User: The target is a phosphate ABC transporter substrate-binding protein from Pseudoalteromonas.

Target sequence: MKAIIFTGLIGLSSSCWAVDVVVHPSNTAALDKNQIEQIFLGKLKTFNGAGKAVPVSQSDTSAASEEFYSKVIGRSASQLKAYWSKLLFTGKGQPPKKLANDQEVLDMVKGDASIIGYVTSGSADDSVRVIASF

Starting nanobody, numbered sequentially: QVQLVESGGGLVQPRGSLRLSCAASGFTFSLQYVSWYRQAPGKEREMVSTIYIDWGLTNYSDSVKGRFTISRDNAKNTVYLHMNSLKPEDTAVYYCNAKTIYDNPWGQGTQVTVSS

Backbone model:
């Protein structure tokens, strides 16, 4: 009889494996994707003129980094390394610190209003403010 | 919140070798990069070499390129400057400097003297 196909296919494609961009709760800035990208490439150093923006990244192999590199930066880890090598060689900037995981990002962000980071969607709690999701 | 301690300086003959160590302690996961600087008598402090911790990138001043190597021991939070083919012109106090998310600390310095 026919009815045996695709029983495991419960429509869970509502895909919540996005990445959240997080800042300190006191930070009321609004940033679009391009501005977030510019901050993480060292091209923009403030929250739209409202204070210093210091990006923190994660390990290249973290799920959050894979999503962020793909959806926000549009570059692979090796392309980012090449980008930063060029800026370092010319003295034009320094790359973001890479933290080990979501929790380290959350700990850093809640302690410093200048920090902007990203975490796996759903990892943030009310100790940080999510300013964008991708 | 990061403290740096240099060691390994000393007196060495021309064309000799020396390895400097910069041991970091405290909040070391906040380290972005570590640099070696040097200051010879009567001169400005100058950058010698930099290592970017998370990205595996290094940079050298022209005066030391090919003779000096900067490296890190991942397990010990220690950055090394391996100095080869030393010249009297390399005589200086060598300082390590870090850039962290929070601050920009310096070590106390270690004297390197290359006899003439």
């Amino acid at each position: 009889m026919k009815a045996i196909i695709f029983t495991g296919l419960i429509g869970l494609s509502s895909s919540c494996w996005a990445v959240d961009v997080v800042v300190h709760p006191s930070n009321t800035a609004a940033l679009d994707k391009n501005q977030i990208e510019q901050i993480f490439l060292g091209k923009l150093k403030t929250f739209n003129g409202a204070g210093k923006a210091v990006p923190v990244s994660q390990s290249d192999t973290s799920a959050a980094s894979e999503e962020f590199y793909s959806k926000v930066i549009g570059r692979s880890a090796s392309q980012l390394k090449a980008y930063w090598s060029k800026l370092l060689f010319t003295g034009k900037g320094q790359p973001p610190k890479k933290l080990a995981n979501d929790q380290e990002v959350l700990d850093m962000v809640k302690g410093d209003a200048s920090i902007i980071g990203y975490v796996t969607s759903g990892s943030a709690d009310d100790s940080v403010r999510v300013i964008a999701s991708f | 919140q990061v403290q740096l301690v240099e060691s390994g300086g000393g007196l060495v003959q021309p064309r000799g070798s020396l390895r400097l160590s910069c041991a970091a302690s405290g909040f070391t996961f906040s380290l972005q990069y570590v640099s070696w600087y040097r200051q010879a008598p009567g001169k400005e402090r100058e950058m010698v070499s930099t290592i970017y911790i998370d990205w595996g990138l290094t940079n050298y001043s022209d005066s030391v390129k090919g003779r000096f190597t900067i490296s890190r021991d991942n397990a010990k939070n220690t950055v090394y400057l391996h100095m080869n083919s030393l010249k009297p012109e390399d005589t200086a106090v060598y300082y390590c400097n870090a850039k962290t998310i929070y601050d920009n600390p310096w070590g106390q310095g270690t004297q390197v003297t290359v006899s003439s």

Reply: Every structure and outcome here is a prediction, with no measurements behind it.

User: The binder's F29, in CDR1, lies against target L99 and M108, and its backbone hydrogen-bonds to K97. Does F29→V undermine that fit?

Reply: No, it is predicted to improve on it, and this becomes the best design so far. V29 keeps the backbone bond, while binder F27 settles against M108. The smaller side chain may make room for its neighbour.

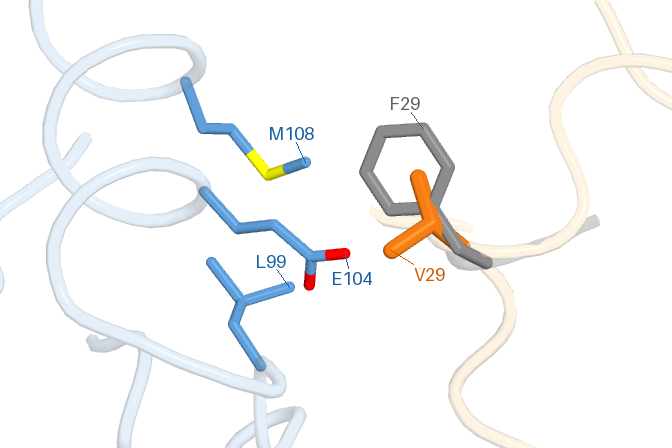
F29→V near target L99, E104 and M108, with the old side chain gray, the new orange and target residues blue. Dashes in these pictures mark polar contacts in a single prediction; the text goes by what most predictions agree on, which may be fewer bonds.

User: Binder L31 bonds to target K97 through its backbone, and Y52 in CDR2 rests on L88 and P95. Could L31→I with Y52→L weaken the interaction?

Reply: Yes, weaker binding is predicted, so neither stays. Both positions keep their contacts, but binder W55 loses target P96, suggesting a small disturbance in CDR2.

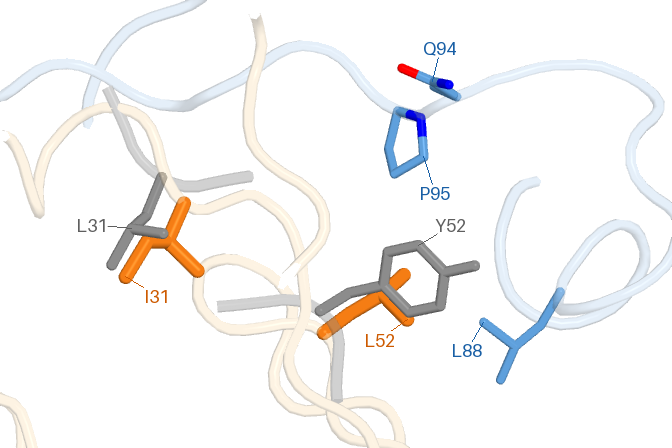
Y52→L and L31→I, with target L88, Q94 and P95.

User: Binder I53 grazes target K97, and Y102 in CDR3 brushes M108, D112 and I115. What do I53→G and Y102→F do to complex formation?

Reply: It is predicted to be strongly disfavoured, with no reliable pose, and the mutant is dropped. Such light contacts hardly explain this, though glycine may loosen CDR2.

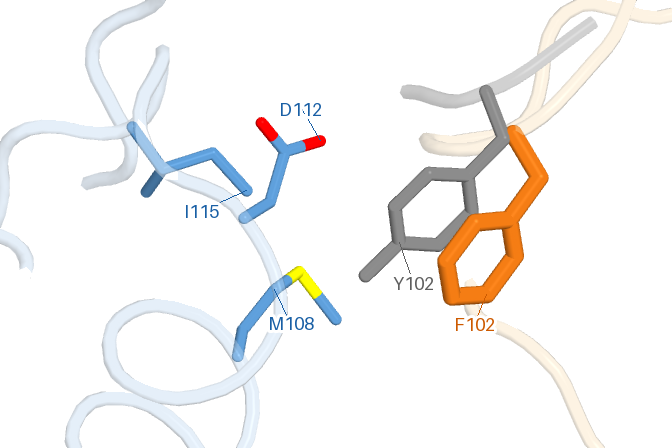
Y102→F overlaid on the earlier pose, with target M108, D112 and I115.

User: Binder L57 sits on the target helix bearing K81, W84, S85 and L88. Does L57→S, with L31→W at the backbone bond to K97, undermine the interface?

Reply: Yes, severely in the predictions, so both are discarded. No convincing complex emerges. Serine may cover the helix's nonpolar surface poorly, or tryptophan may crowd CDR1.

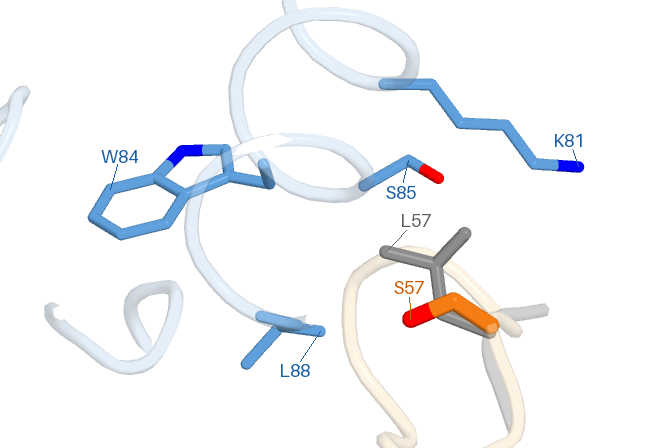
L57→S overlaid on the earlier pose, with target K81, W84, S85 and L88.

User: Binder I101 touches target K97, M108 and I115. Could I101→L, plus Y52→F beside L88 and P95 and L57→G on the helix, weaken binding?

Reply: Yes, it is expected to, and the mutant is set aside. G57 leaves the helix, F52 loses P95 and L101 loses I115, although binder Q32 reaches target Q94. The reduced packing probably matters, but no swap is isolated.

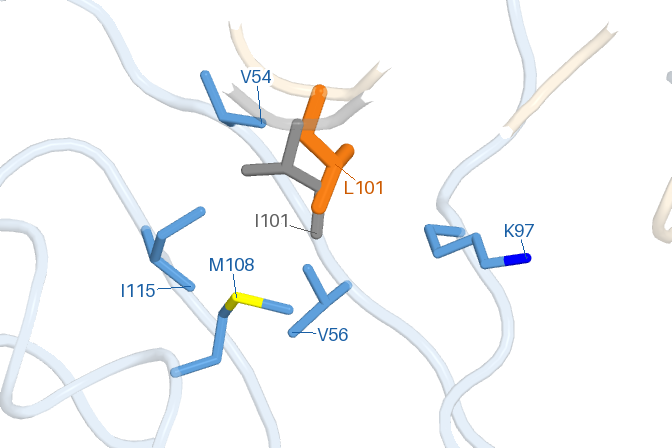
I101→L with target V54, V56, K97, M108 and I115.

User: Binder Y33 leans on target Q94. What is the outlook for Y33→F together with L57→G on the helix?

Reply: Complex formation is predicted to be disfavoured, so neither is kept. F33 only skims Q94, G57 is disengaged, and binder W55 loses L80 and P96, despite a new hydrogen bond from Y102 to target D112. Leucine at 57 may help seat W55.

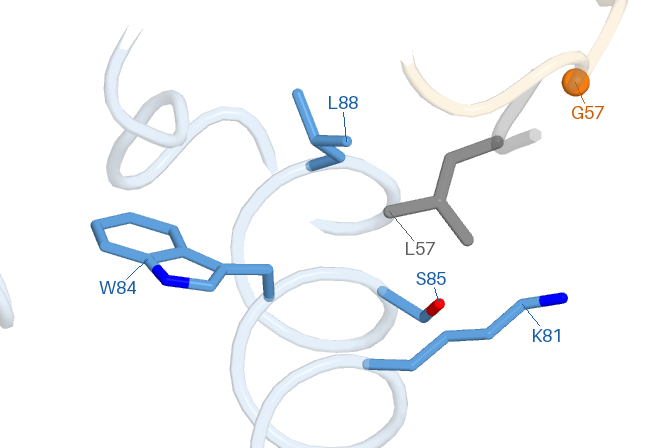
L57→G with target K81, W84, S85 and L88.

User: Do L31→I at the bond to target K97, Y52→V beside L88 and P95, and L57→E on the helix undermine the fit?

Reply: Yes, the predicted loss is large, and the mutant is rejected. The pose is too uncertain to read contacts from. A charge against target W84 and L88 is one plausible cost.

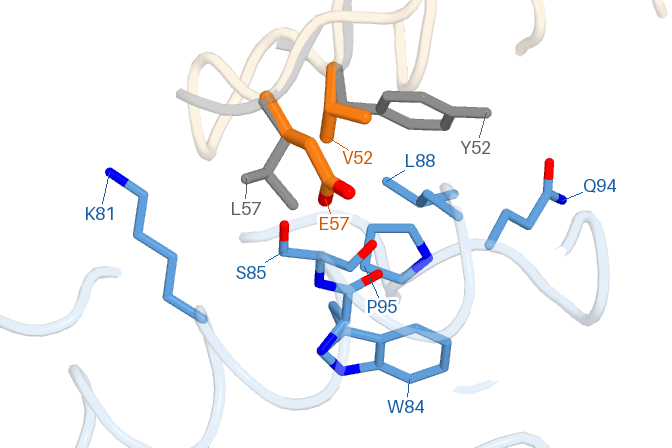
L57→E and Y52→V overlaid on the earlier pose, with target K81, W84, S85, L88, Q94 and P95.

User: Binder F27 contacts target M108, and Y33 contacts Q94. Could F27→Y with Y33→W weaken the interaction?

Reply: Unlikely; it is predicted to strengthen it greatly, giving a new best design so far. Y27 lets go of M108, W33 spans Q94 and K97, and the pose shifts. Binder Q32 hydrogen-bonds to the target's K98 backbone, Y52 bonds to Q94, and N59 meets L88. These gains seem to outweigh losing the bond from L31 and the salt bridge from D54, both to target K97.

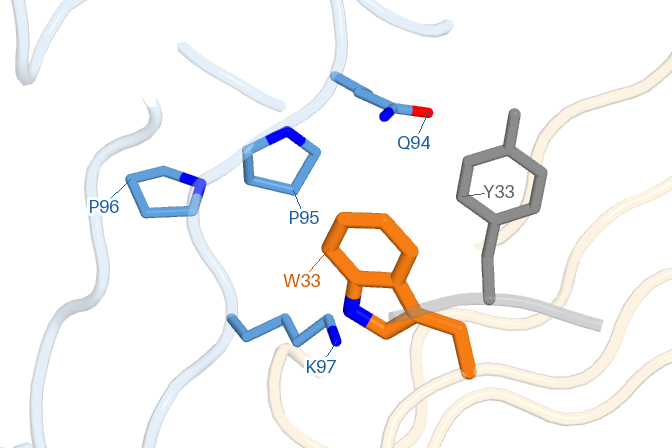
Y33→W with target Q94, P95, P96 and K97.

User: Binder L57 still covers target K81, W84, S85 and L88. How does L57→I alone affect complex formation?

Reply: It is predicted to be heavily disfavoured, so leucine stays. I57 touches the same residues, but the pose moves. Binder L31 and D54 regain K97, while the new Q32 and Y52 bonds and W33's contact with K97 vanish. Isoleucine branches nearer the backbone, which may not suit this particular arrangement.

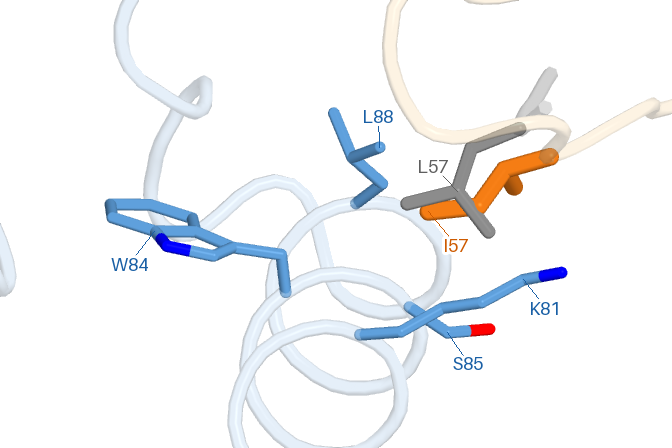
L57→I with target K81, W84, S85 and L88.

User: Binder S30 has no lasting contact, while Y52 touches target L88, Q94 and P95 and hydrogen-bonds to Q94. Do S30→T and Y52→E, with L57→I on the helix, undermine the best design so far?

Reply: No, they are predicted to build on it, and all are carried forward. In a shifted pose, I57 also reaches target F89, E52 retains L88 and P95, and T30 grazes K97 and M108. Binder Q32 trades its K98 bond for one to Q94, and L31 regains K97. Isoleucine's value apparently depends on the accompanying swaps.

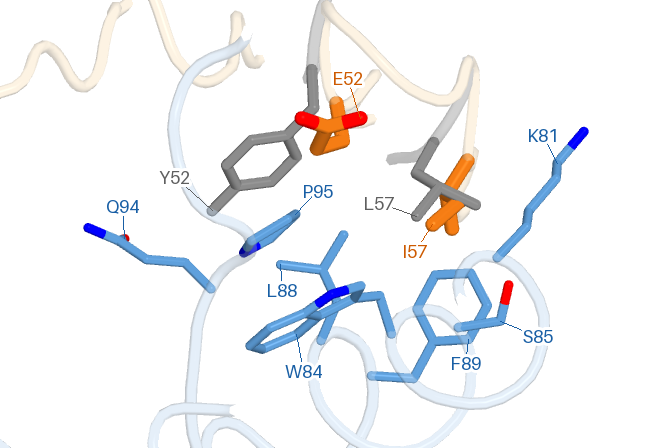
L57→I and Y52→E with target K81, W84, S85, L88, F89, Q94 and P95.

User: Binder E52 lies on target L88 and P95, and T58 just reaches F89. Could E52→D with T58→Y weaken binding?

Reply: Yes, much weaker binding is predicted, and both are dropped. D52 loses P95, Y58 finds no stable partner, and the bonds from binder L31 and Q32 disappear, despite new contacts elsewhere. Aspartate may be too short, though Y58 could also contribute.

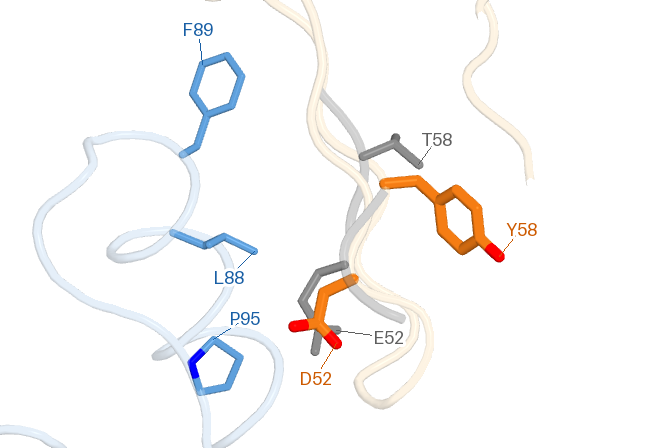
E52→D and T58→Y with target L88, F89 and P95.

User: Binder I53 grazes target K97, and Y102 now touches and hydrogen-bonds to D112. What do you expect from I53→V with Y102→H?

Reply: Complex formation is predicted to suffer, so neither is adopted. V53 still grazes K97 and binder Q32 gains contacts, but H102 loses the D112 bond, perhaps for lack of tyrosine's reach.

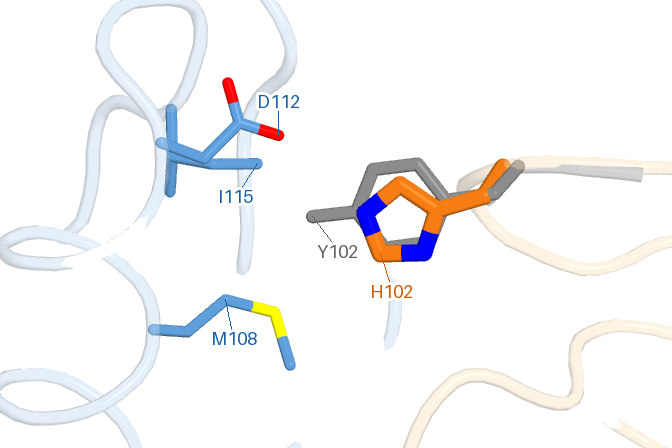
Y102→H with target M108, D112 and I115.

User: Binder V29 lightly touches target K97, L99, E104 and M108, while W33 rests on L88 and Q94. Do V29→S and W33→N undermine the interface?

Reply: No, the prediction improves, making this the best design so far. S29 remains peripheral, and N33 hydrogen-bonds to Q94. Binder Q32 switches from its Q94 bond to the P95 backbone and lies against K97, while binder K99 meets Q94. Polar pairing may suit this target loop as well as a large ring does.

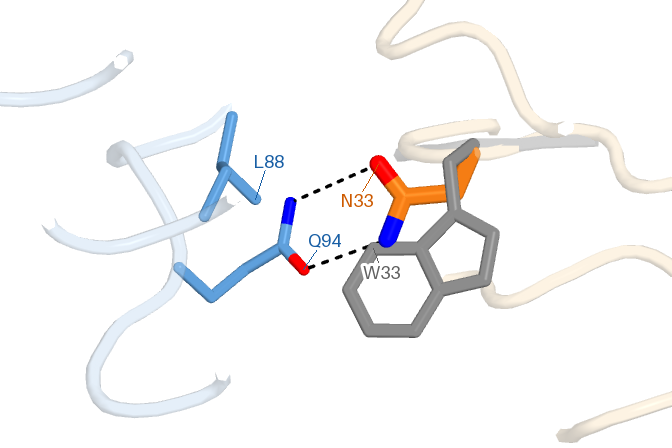
W33→N with target L88 and Q94.

User: Binder I101 nestles against target K97 and M108. Could I101→P weaken the interaction?

Reply: Yes, sharply according to the predictions, so isoleucine remains. P101 makes no steady contact, and binder Q32 loses P95 and K97; new bonds from W55 and K99 do not compensate. Proline probably sacrifices nonpolar reach and may reshape CDR3.

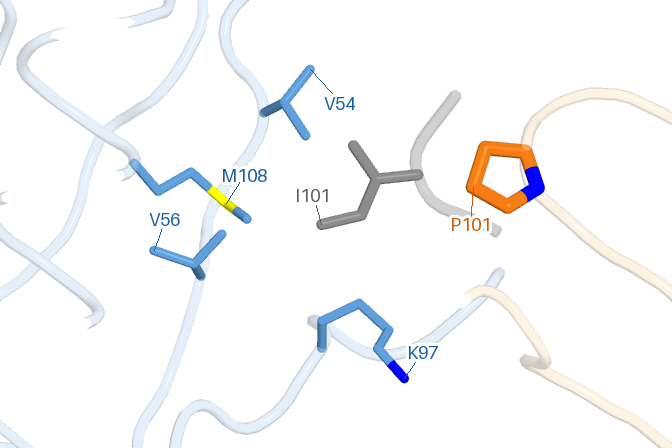
I101→P with target V54, V56, K97 and M108.

User: Binder N59 touches target F89, and Y102 bonds to D112. How do N59→W and Y102→R affect complex formation?

Reply: It is predicted to be disfavoured, and neither is retained. W59 merely keeps F89, while R102 fails to engage D112 despite its opposite charge. Losing tyrosine's hydrogen bond is a likely cost.

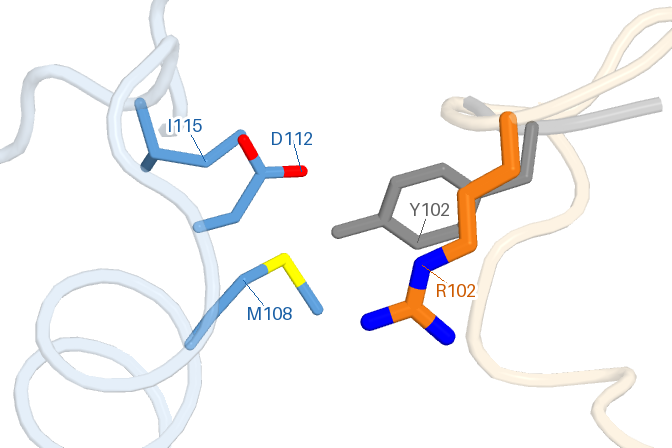
Y102→R with target M108, D112 and I115.

User: Which design is best overall, and what does this target want?

Reply: The best carries F27→Y, F29→S, S30→T, Y33→N, Y52→E and L57→I. It is predicted to bind far better than the start, with a confidently modelled interface.

Final sequence: QVQLVESGGGLVQPRGSLRLSCAASGYTSTLQNVSWYRQAPGKEREMVSTIEIDWGITNYSDSVKGRFTISRDNAKNTVYLHMNSLKPEDTAVYYCNAKTIYDNPWGQGTQVTVSS

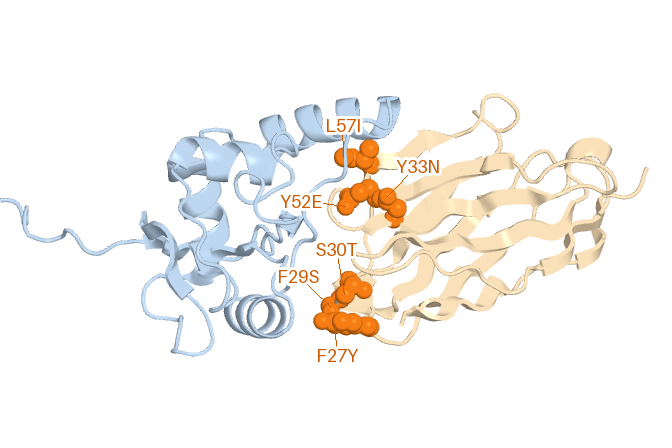
The final complex, with the target pale blue, the binder pale orange and changed side chains as orange spheres.

The predictions favour nonpolar cover for the target's K81–L88 helix, supplied by binder W55 and by leucine or isoleucine at 57, depending on the surrounding residues. Along the target's Q94–K98 loop they favour hydrogen bonds from binder Q32, N33 and the L31 backbone, a salt bridge from D54, and enough length at 52 to reach P95. D54 and W55 are never swapped, so their importance rests on contacts alone. In CDR3, they favour isoleucine at 101 against target K97 and M108, and tyrosine at 102 for D112. Binder position 29 can be small.

The clearest thing to avoid is proline at 101. Glycine, serine or glutamate at 57, glycine at 53, aspartate at 52 and replacements for Y102 also accompany poorer predictions, though always alongside other swaps.